# Designing a minibinder against a CopG domain protein

The target is a ribbon-helix-helix CopG domain-containing protein.

Target sequence: MGKLVTIGVRIPEEFVKGLEESAKEENIDKSTIIRRFIAEGLREYKRERAARLYKEQRVSVSGAAELAGLSVREMIDYLIRGGYKSRYSYEDLKREINLLGTIKNNK

Starting binder sequence: GKEEILERIREIAGLFGDSEEAAFVREGLEELVEEIEKRPELSVEEALEVVKERFIEILKKLLEGYNLVYAIVAEILIEGLKEILKQ

Modelled complex:
């Protein structure tokens, strides 16, 4: 666990109530549930950002996985579950397949 | 050699879990590994040609069958095949 620091933030009363209810349901203290939700939110933010960069063709799937803190397998599952489409057209993929079909082994 | 090629194919197959969208690709790659293992007489060059032909066959079927999943999966297969063929 990294170093803990204190920050001040004002949040709506309804969120505080929800945090207290969540902590009670999970049988842990409020500070622990808060840290857990923040960690989960930051992880999801990174994953969503990585998926966006992949959609924009700015990174490969492997690059997106690295940015998201996921294995490549996990990144593939994330993209599929999220309904993300490759930006490669059918014609782009067909062209790549044709090119690979013309490659001969060395010598 | 051939063992390194087979190891790489197994690694690529491992990228596809048990999801419905990926299962036929994983199975096709597993069948490819078995085919090469059953033919020890294949040279490295011959094994690479079998690998190339099977990856292309799987890729063509992906383009016929799936809209969203095939694009992501096809990208991974193309990258994997390019890496294998650099050997």
């Amino acid at each position: 666990m990294g170093k803990l620091v204190t920050i001040g933030v004002r949040i709506p009363e309804e969120f505080v109530k929800g945090l207290e209810e969540s902590a009670k349901e999970e049988n842990i203290d409020k500070s622990t549930i808060i840290r857990r939700f923040i960690a989960e939110g930051l992880r999801e933010y990174k994953r969503e950002r990585a998926a966006r960069l992949y959609k924009e063709q700015r990174v490969s799937v492997s690059g997106a996985a690295e940015l998201a803190g996921l294995s490549v397998r996990e990144m593939i599952d994330y993209l599929i579950r999220g309904g993300y489409k490759s930006r490669y057209s059918y014609e782009d993929l067909k062209r790549e397949i044709n090119l690979l079909g013309t490659i001969k082994n060395n010598k | 050699g051939k063992e390194e090629i087979l190891e790489r194919i197994r690694e690529i197959a491992g990228l596809f879990g048990d999801s419905e969208e990926a299962a036929f690709v994983r199975e096709g790659l597993e069948e490819l590994v078995e085919e090469i293992e059953k033919r020890p007489e294949l040279s490295v060059e011959e094994a690479l040609e079998v690998v190339k032909e099977r990856f292309i066959e799987i890729l063509k079927k992906l383009l016929e069958g799936y809209n969203l999943v095939y694009a992501i999966v096809a990208e991974i297969l193309i990258e994997g095949l390019k890496e294998i063929l650099k050997q």

All structures and binding outcomes here are computed predictions, not measurements.

## 1. K52R/L68E

The predicted effect of K52R/L68E on binding is positive. In binder helix 3, K52 hydrogen-bonds to the backbone of target I103, while arginine bonds to that of target L100. In helix 4, position 68 rests against target K85 before and after, and glutamate may suit that positive neighbour. Neither change can be credited alone, and both enter the working design.

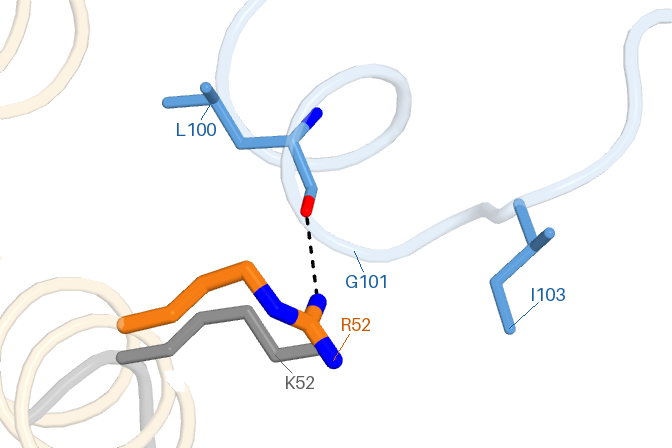
K52R near target L100, G101 and I103, with the old side chain gray, the new one orange and target residues blue. Each close-up shows one of several predicted models, with close polar atoms joined by dashes; the text follows the consensus of the predictions, so the two can differ.

## 2. L59V

Predicted affinity for the L59V variant goes down. L59, in helix 3, lies against target I97, and the valine variant cannot be placed reliably. The contact may depend on leucine's particular reach and shape, so L59 stays.

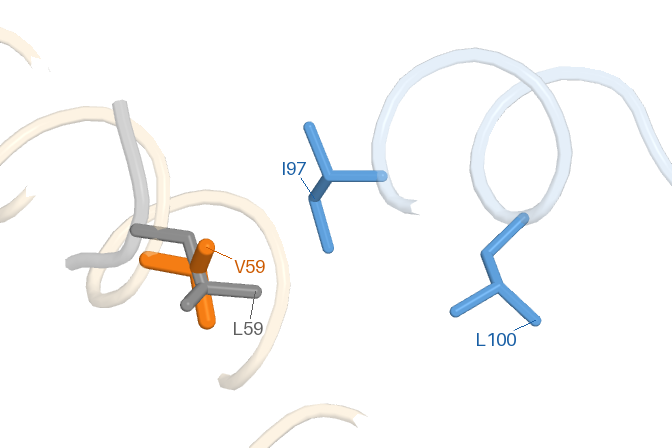
L59V with target I97 and L100.

## 3. I72V/E79K

Two changes are made to binder helix 4: I72V/E79K. Modelled binding is about the same. I72 touches target L79 and S86, whereas valine touches target Y84. Binder positions 79 and 75 both lose salt bridges to target R87. New links, from binder E49 to target K104 and from the binder's A71 backbone to target S86, may compensate. Neither change is kept.

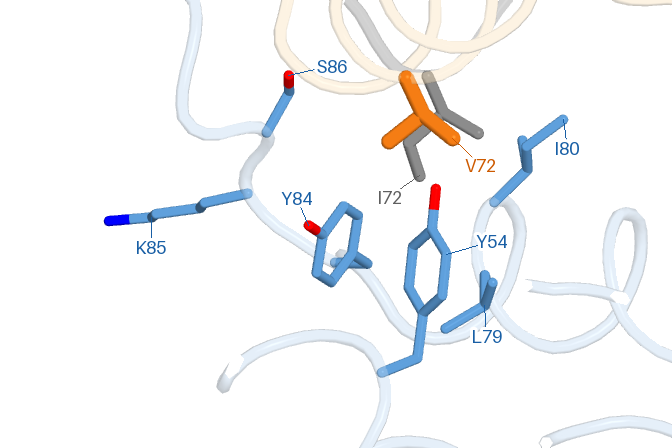
I72V with target Y54, L79, I80, Y84, K85 and S86.

## 4. L81K

From what the model says, L81K likely diminishes binding greatly. L81, in helix 4, meets target L100, and the variant has no dependable bound structure. A charged lysine is probably a poor partner for this nonpolar side chain. L81 remains.

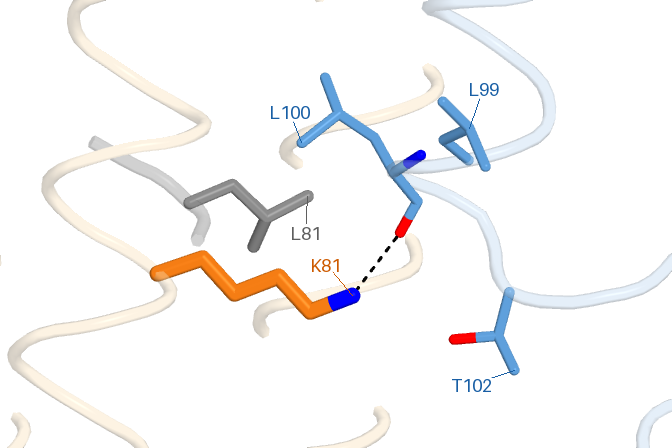
L81K with target L99, L100 and T102.

## 5. E75T

E75T is a predicted loss for binding. From helix 4, E75 hydrogen-bonds to target Y54 and S86, forms a salt bridge with target R87 and lies against target Y88. The variant's placement is uncertain, but threonine presumably lacks the length and charge to sustain this network. E75 is retained.

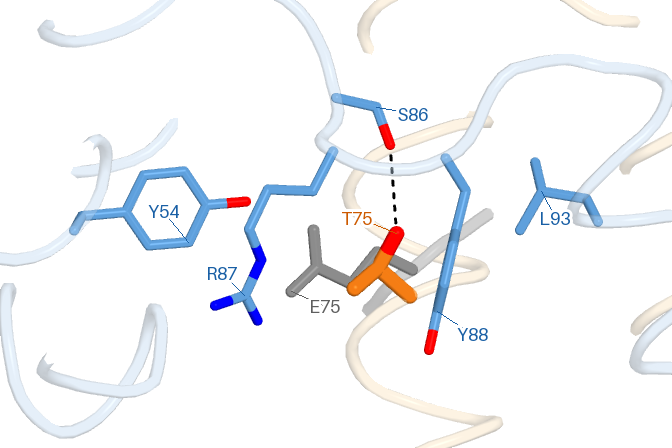
E75T with target Y54, S86, R87, Y88 and L93.

## 6. E68Q

Compared with the working design, the binder carrying E68Q shows essentially no change in predicted affinity. Glutamine rests on target K85 as glutamate does, suggesting that the negative charge adds little here. E68 stays.

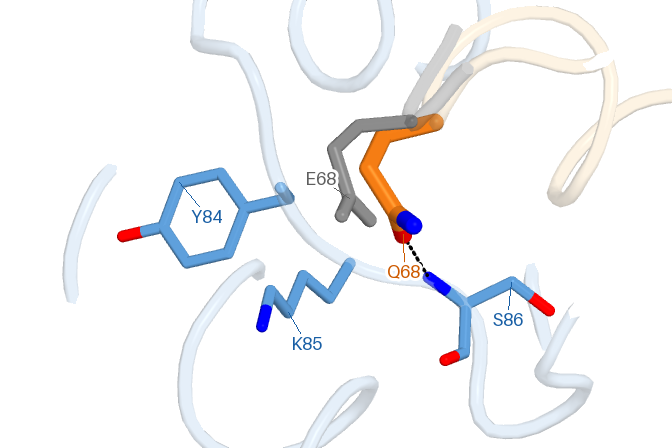
E68Q with target Y84, K85 and S86.

## 7. A71V/K82R

The computed effect of A71V/K82R on binding is negative. In helix 4, A71 only grazes target S86, Y88 and L93, while K82 forms a salt bridge with target E96. Valine might crowd the target, or arginine might disturb the ion pair, but the variant gives no trustworthy structure and the effects cannot be separated. Both changes are dropped.

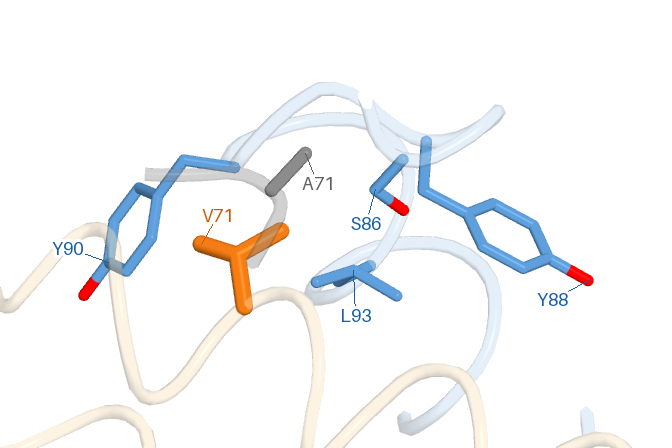
A71V with target S86, Y88, Y90 and L93.

## 8. G17I

Predicted affinity for the G17I variant goes up. G17, in a binder loop, brushes target R73, and isoleucine makes no lasting target contact. Elsewhere, the binder's A71 backbone gains a hydrogen bond to target S86, and binder I78 leaves target L100. These contacts do not clearly explain the gain, though replacing glycine may stiffen the loop. G17I joins the working design.

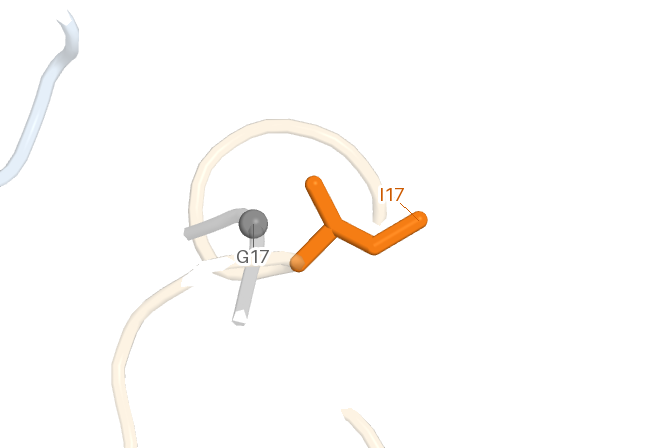
G17I, with the old binder laid onto the new pose and no target residue near enough to draw.

## 9. L15W/E21R

The binder next receives L15W/E21R, and the predicted outcome is little change in binding. In helix 1, L15 touches target S62 and V72, while tryptophan keeps only the latter. Loop position 21 loses its salt bridge to target R73, but binder D18 takes over that pairing, which may cushion the loss. Neither change is carried forward.

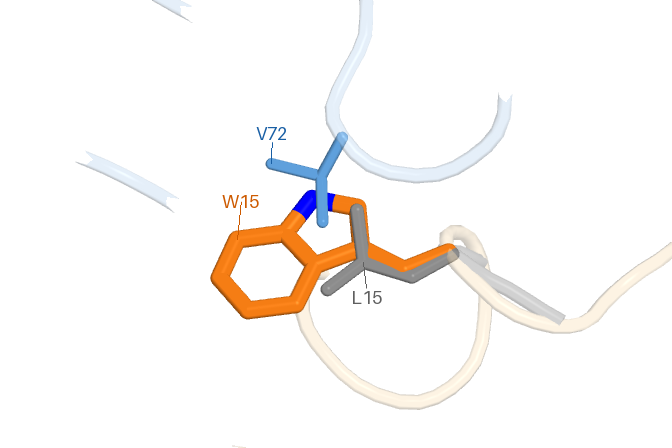
L15W with target V72, the old binder laid onto the new pose.

## 10. E75F

According to the model, E75F likely weakens binding severely. Phenylalanine cannot supply glutamate's hydrogen bonds to target Y54 and S86 or its salt bridge to target R87, and no reliable complex emerges. Together with E75T, this suggests that the site needs a long, polar, negative side chain. E75 stays.

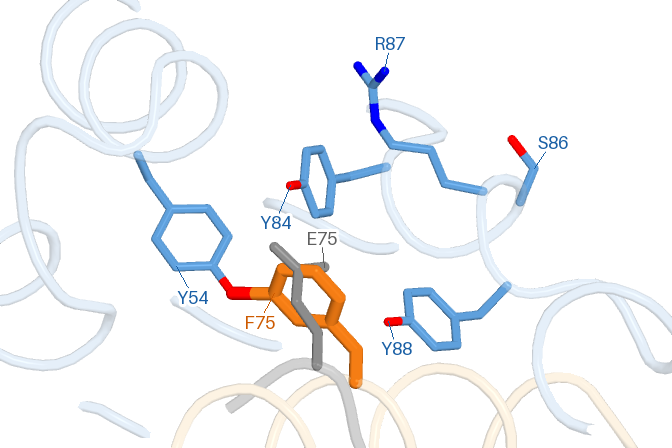
E75F with target Y54, Y84, S86, R87 and Y88.

## 11. E53Q/L59I

E53Q/L59I is a large loss for predicted binding. Both positions lie in helix 3: residue 53 has no stable target contact in either form, and residue 59 still meets target I97. Binder I56 and I78 gain contacts with target I97 and L93, respectively. However, the binder's loop residue Y66 loses its packing against target S89 and its hydrogen bonds to the backbone of target Y88 and Y90, which may outweigh those gains. The pair is discarded.

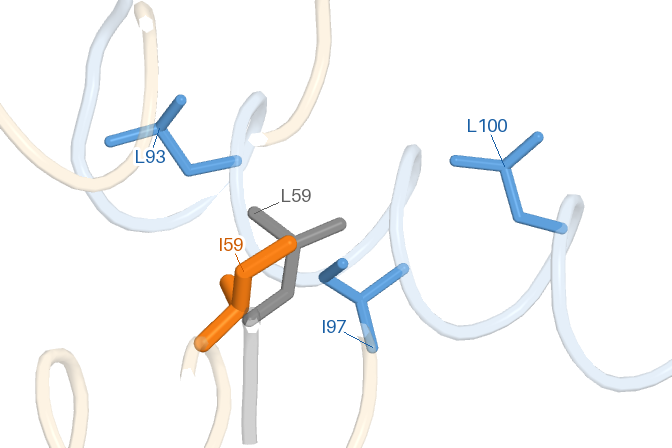
L59I with target L93, I97 and L100.

## 12. A71L

Relative to the working design, the binder carrying A71L shows a loss of predicted affinity. Leucine reaches target Y90, but the backbone hydrogen bond from position 71 to target S86 disappears, as does the hold of binder Y66 on target Y88, S89 and Y90. A small side chain probably lets this stretch of the target approach closely. A71 is kept.

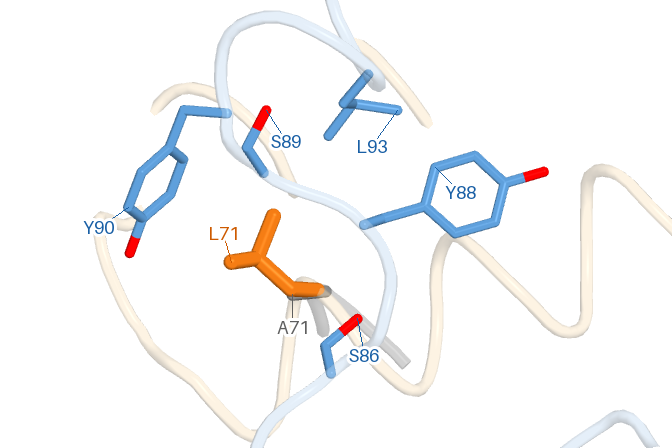
A71L with target S86, Y88, S89, Y90 and L93.

## 13. L59I

The predicted effect of L59I alone is strongly negative, so this change could account for the result of design 11 without E53Q. Contact with target I97 persists, and binder R52 gains a hydrogen bond to the backbone of target G101, yet binder Y66 again loses its links to target Y88, S89 and Y90. Isoleucine, like valine, branches next to the backbone, which may alter helix packing enough to disturb other contacts. L59 remains.

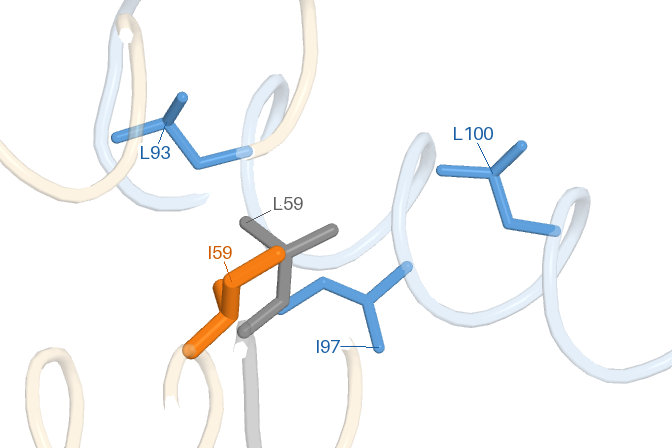
L59I with target L93, I97 and L100.

## 14. I72F

Predicted affinity for the I72F variant rises sharply. In the working design, I72 touches target I76 and I80. Phenylalanine keeps both and adds target Y54, V61, L79, K85 and S86. The ring appears to fill a broad, largely hydrophobic pocket that isoleucine and valine only partly occupy. Binder S19 also meets target R73, and binder E75 gains a hydrogen bond to the backbone of target R87. I72F enters the working design.

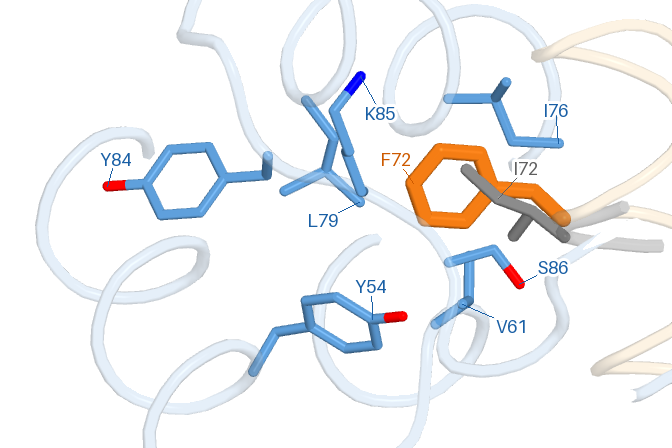
I72F with target Y54, V61, I76, L79, Y84, K85 and S86.

## 15. L59F/A74K

A double change is made: L59F/A74K. The outcome is a steep decline in modelled binding. Position 59 still touches target I97, and position 74, in helix 4, still touches target L93. Although binder E68 gains a salt bridge to target K85, binder K60 leaves target I97, binder L63 leaves target L93, and binder Y66 loses its bond to the target's Y88 backbone. Added bulk or charge may disrupt this nonpolar patch, and either change could be responsible. Neither is kept.

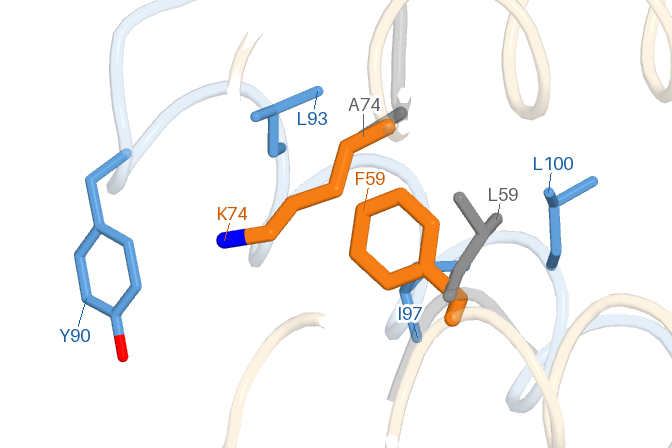
L59F/A74K with target Y90, L93, I97 and L100.

## 16. R52D

The model suggests that R52D has little effect on binding. Arginine's hydrogen bond to the backbone of target L100 is lost, and aspartate only skims target L100 and K104. Binder L15 also leaves target S62, but a new salt bridge from binder E53 to target K104 may offset these losses. R52 stays.

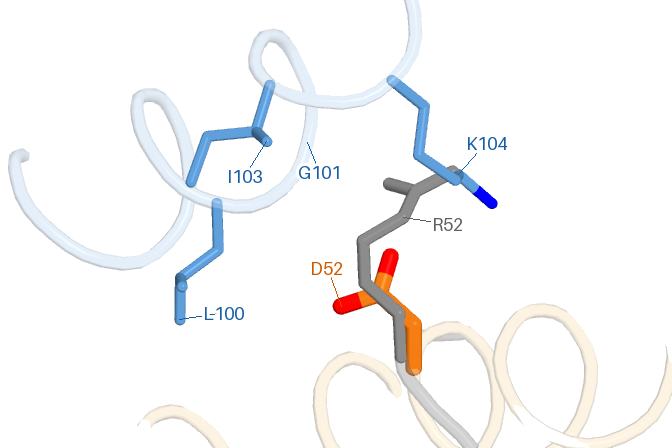
R52D with target L100, G101, I103 and K104.

## 17. E68L

E68L is predicted to be binding-neutral. E68 now rests against target I80, and leucine, the starting residue, does the same. As with glutamine, the contact seems indifferent to charge. The working design keeps E68.

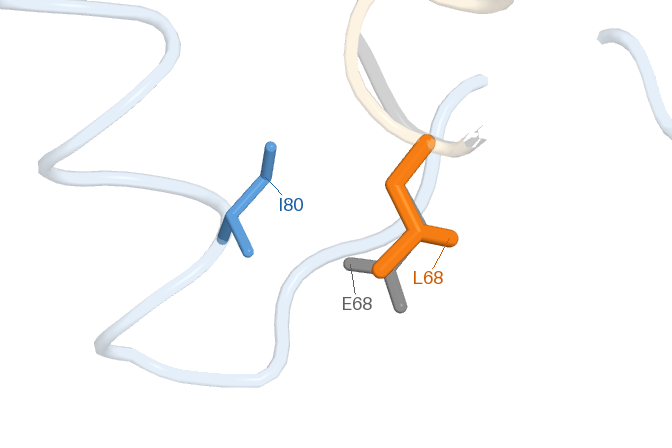
E68L with target I80.

## The final design and what the target wants

The best design overall is design 14, carrying G17I/K52R/L68E/I72F. It is predicted to bind far better than the starting binder, and its interface is modelled with confidence.

Final binder sequence: GKEEILERIREIAGLFIDSEEAAFVREGLEELVEEIEKRPELSVEEALEVVRERFIEILKKLLEGYNEVYAFVAEILIEGLKEILKQ

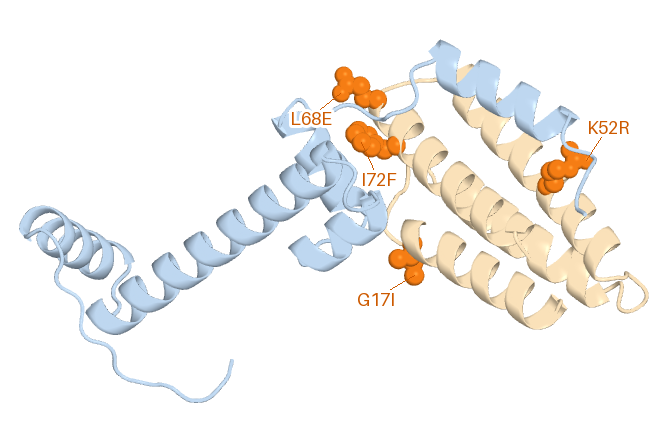
The whole final complex, with the target pale blue, the binder pale orange and side chains that differ from the start as orange spheres.

The predictions favor two anchors on binder helix 4: an aromatic ring at 72, filling the pocket around target Y54, V61, I76, L79 and I80, and glutamate at 75, bonding to target Y54, S86 and R87. They also favor leucine at binder 59 and 81, against target I97 and L100, and a small alanine at binder 71. The hydrogen bonds from binder Y66 to the backbone of target Y88 and Y90 appear worth protecting, since every design seen to lose them has weaker predicted binding. Isoleucine is preferred to glycine at binder 17, for reasons the contacts leave open, while binder 52 and 68 tolerate quite different side chains.

In the binder, the predictions argue against valine or isoleucine at 59, extra bulk at 71, threonine or phenylalanine at 75, lysine at 81, and the pairs A71V/K82R and L59F/A74K.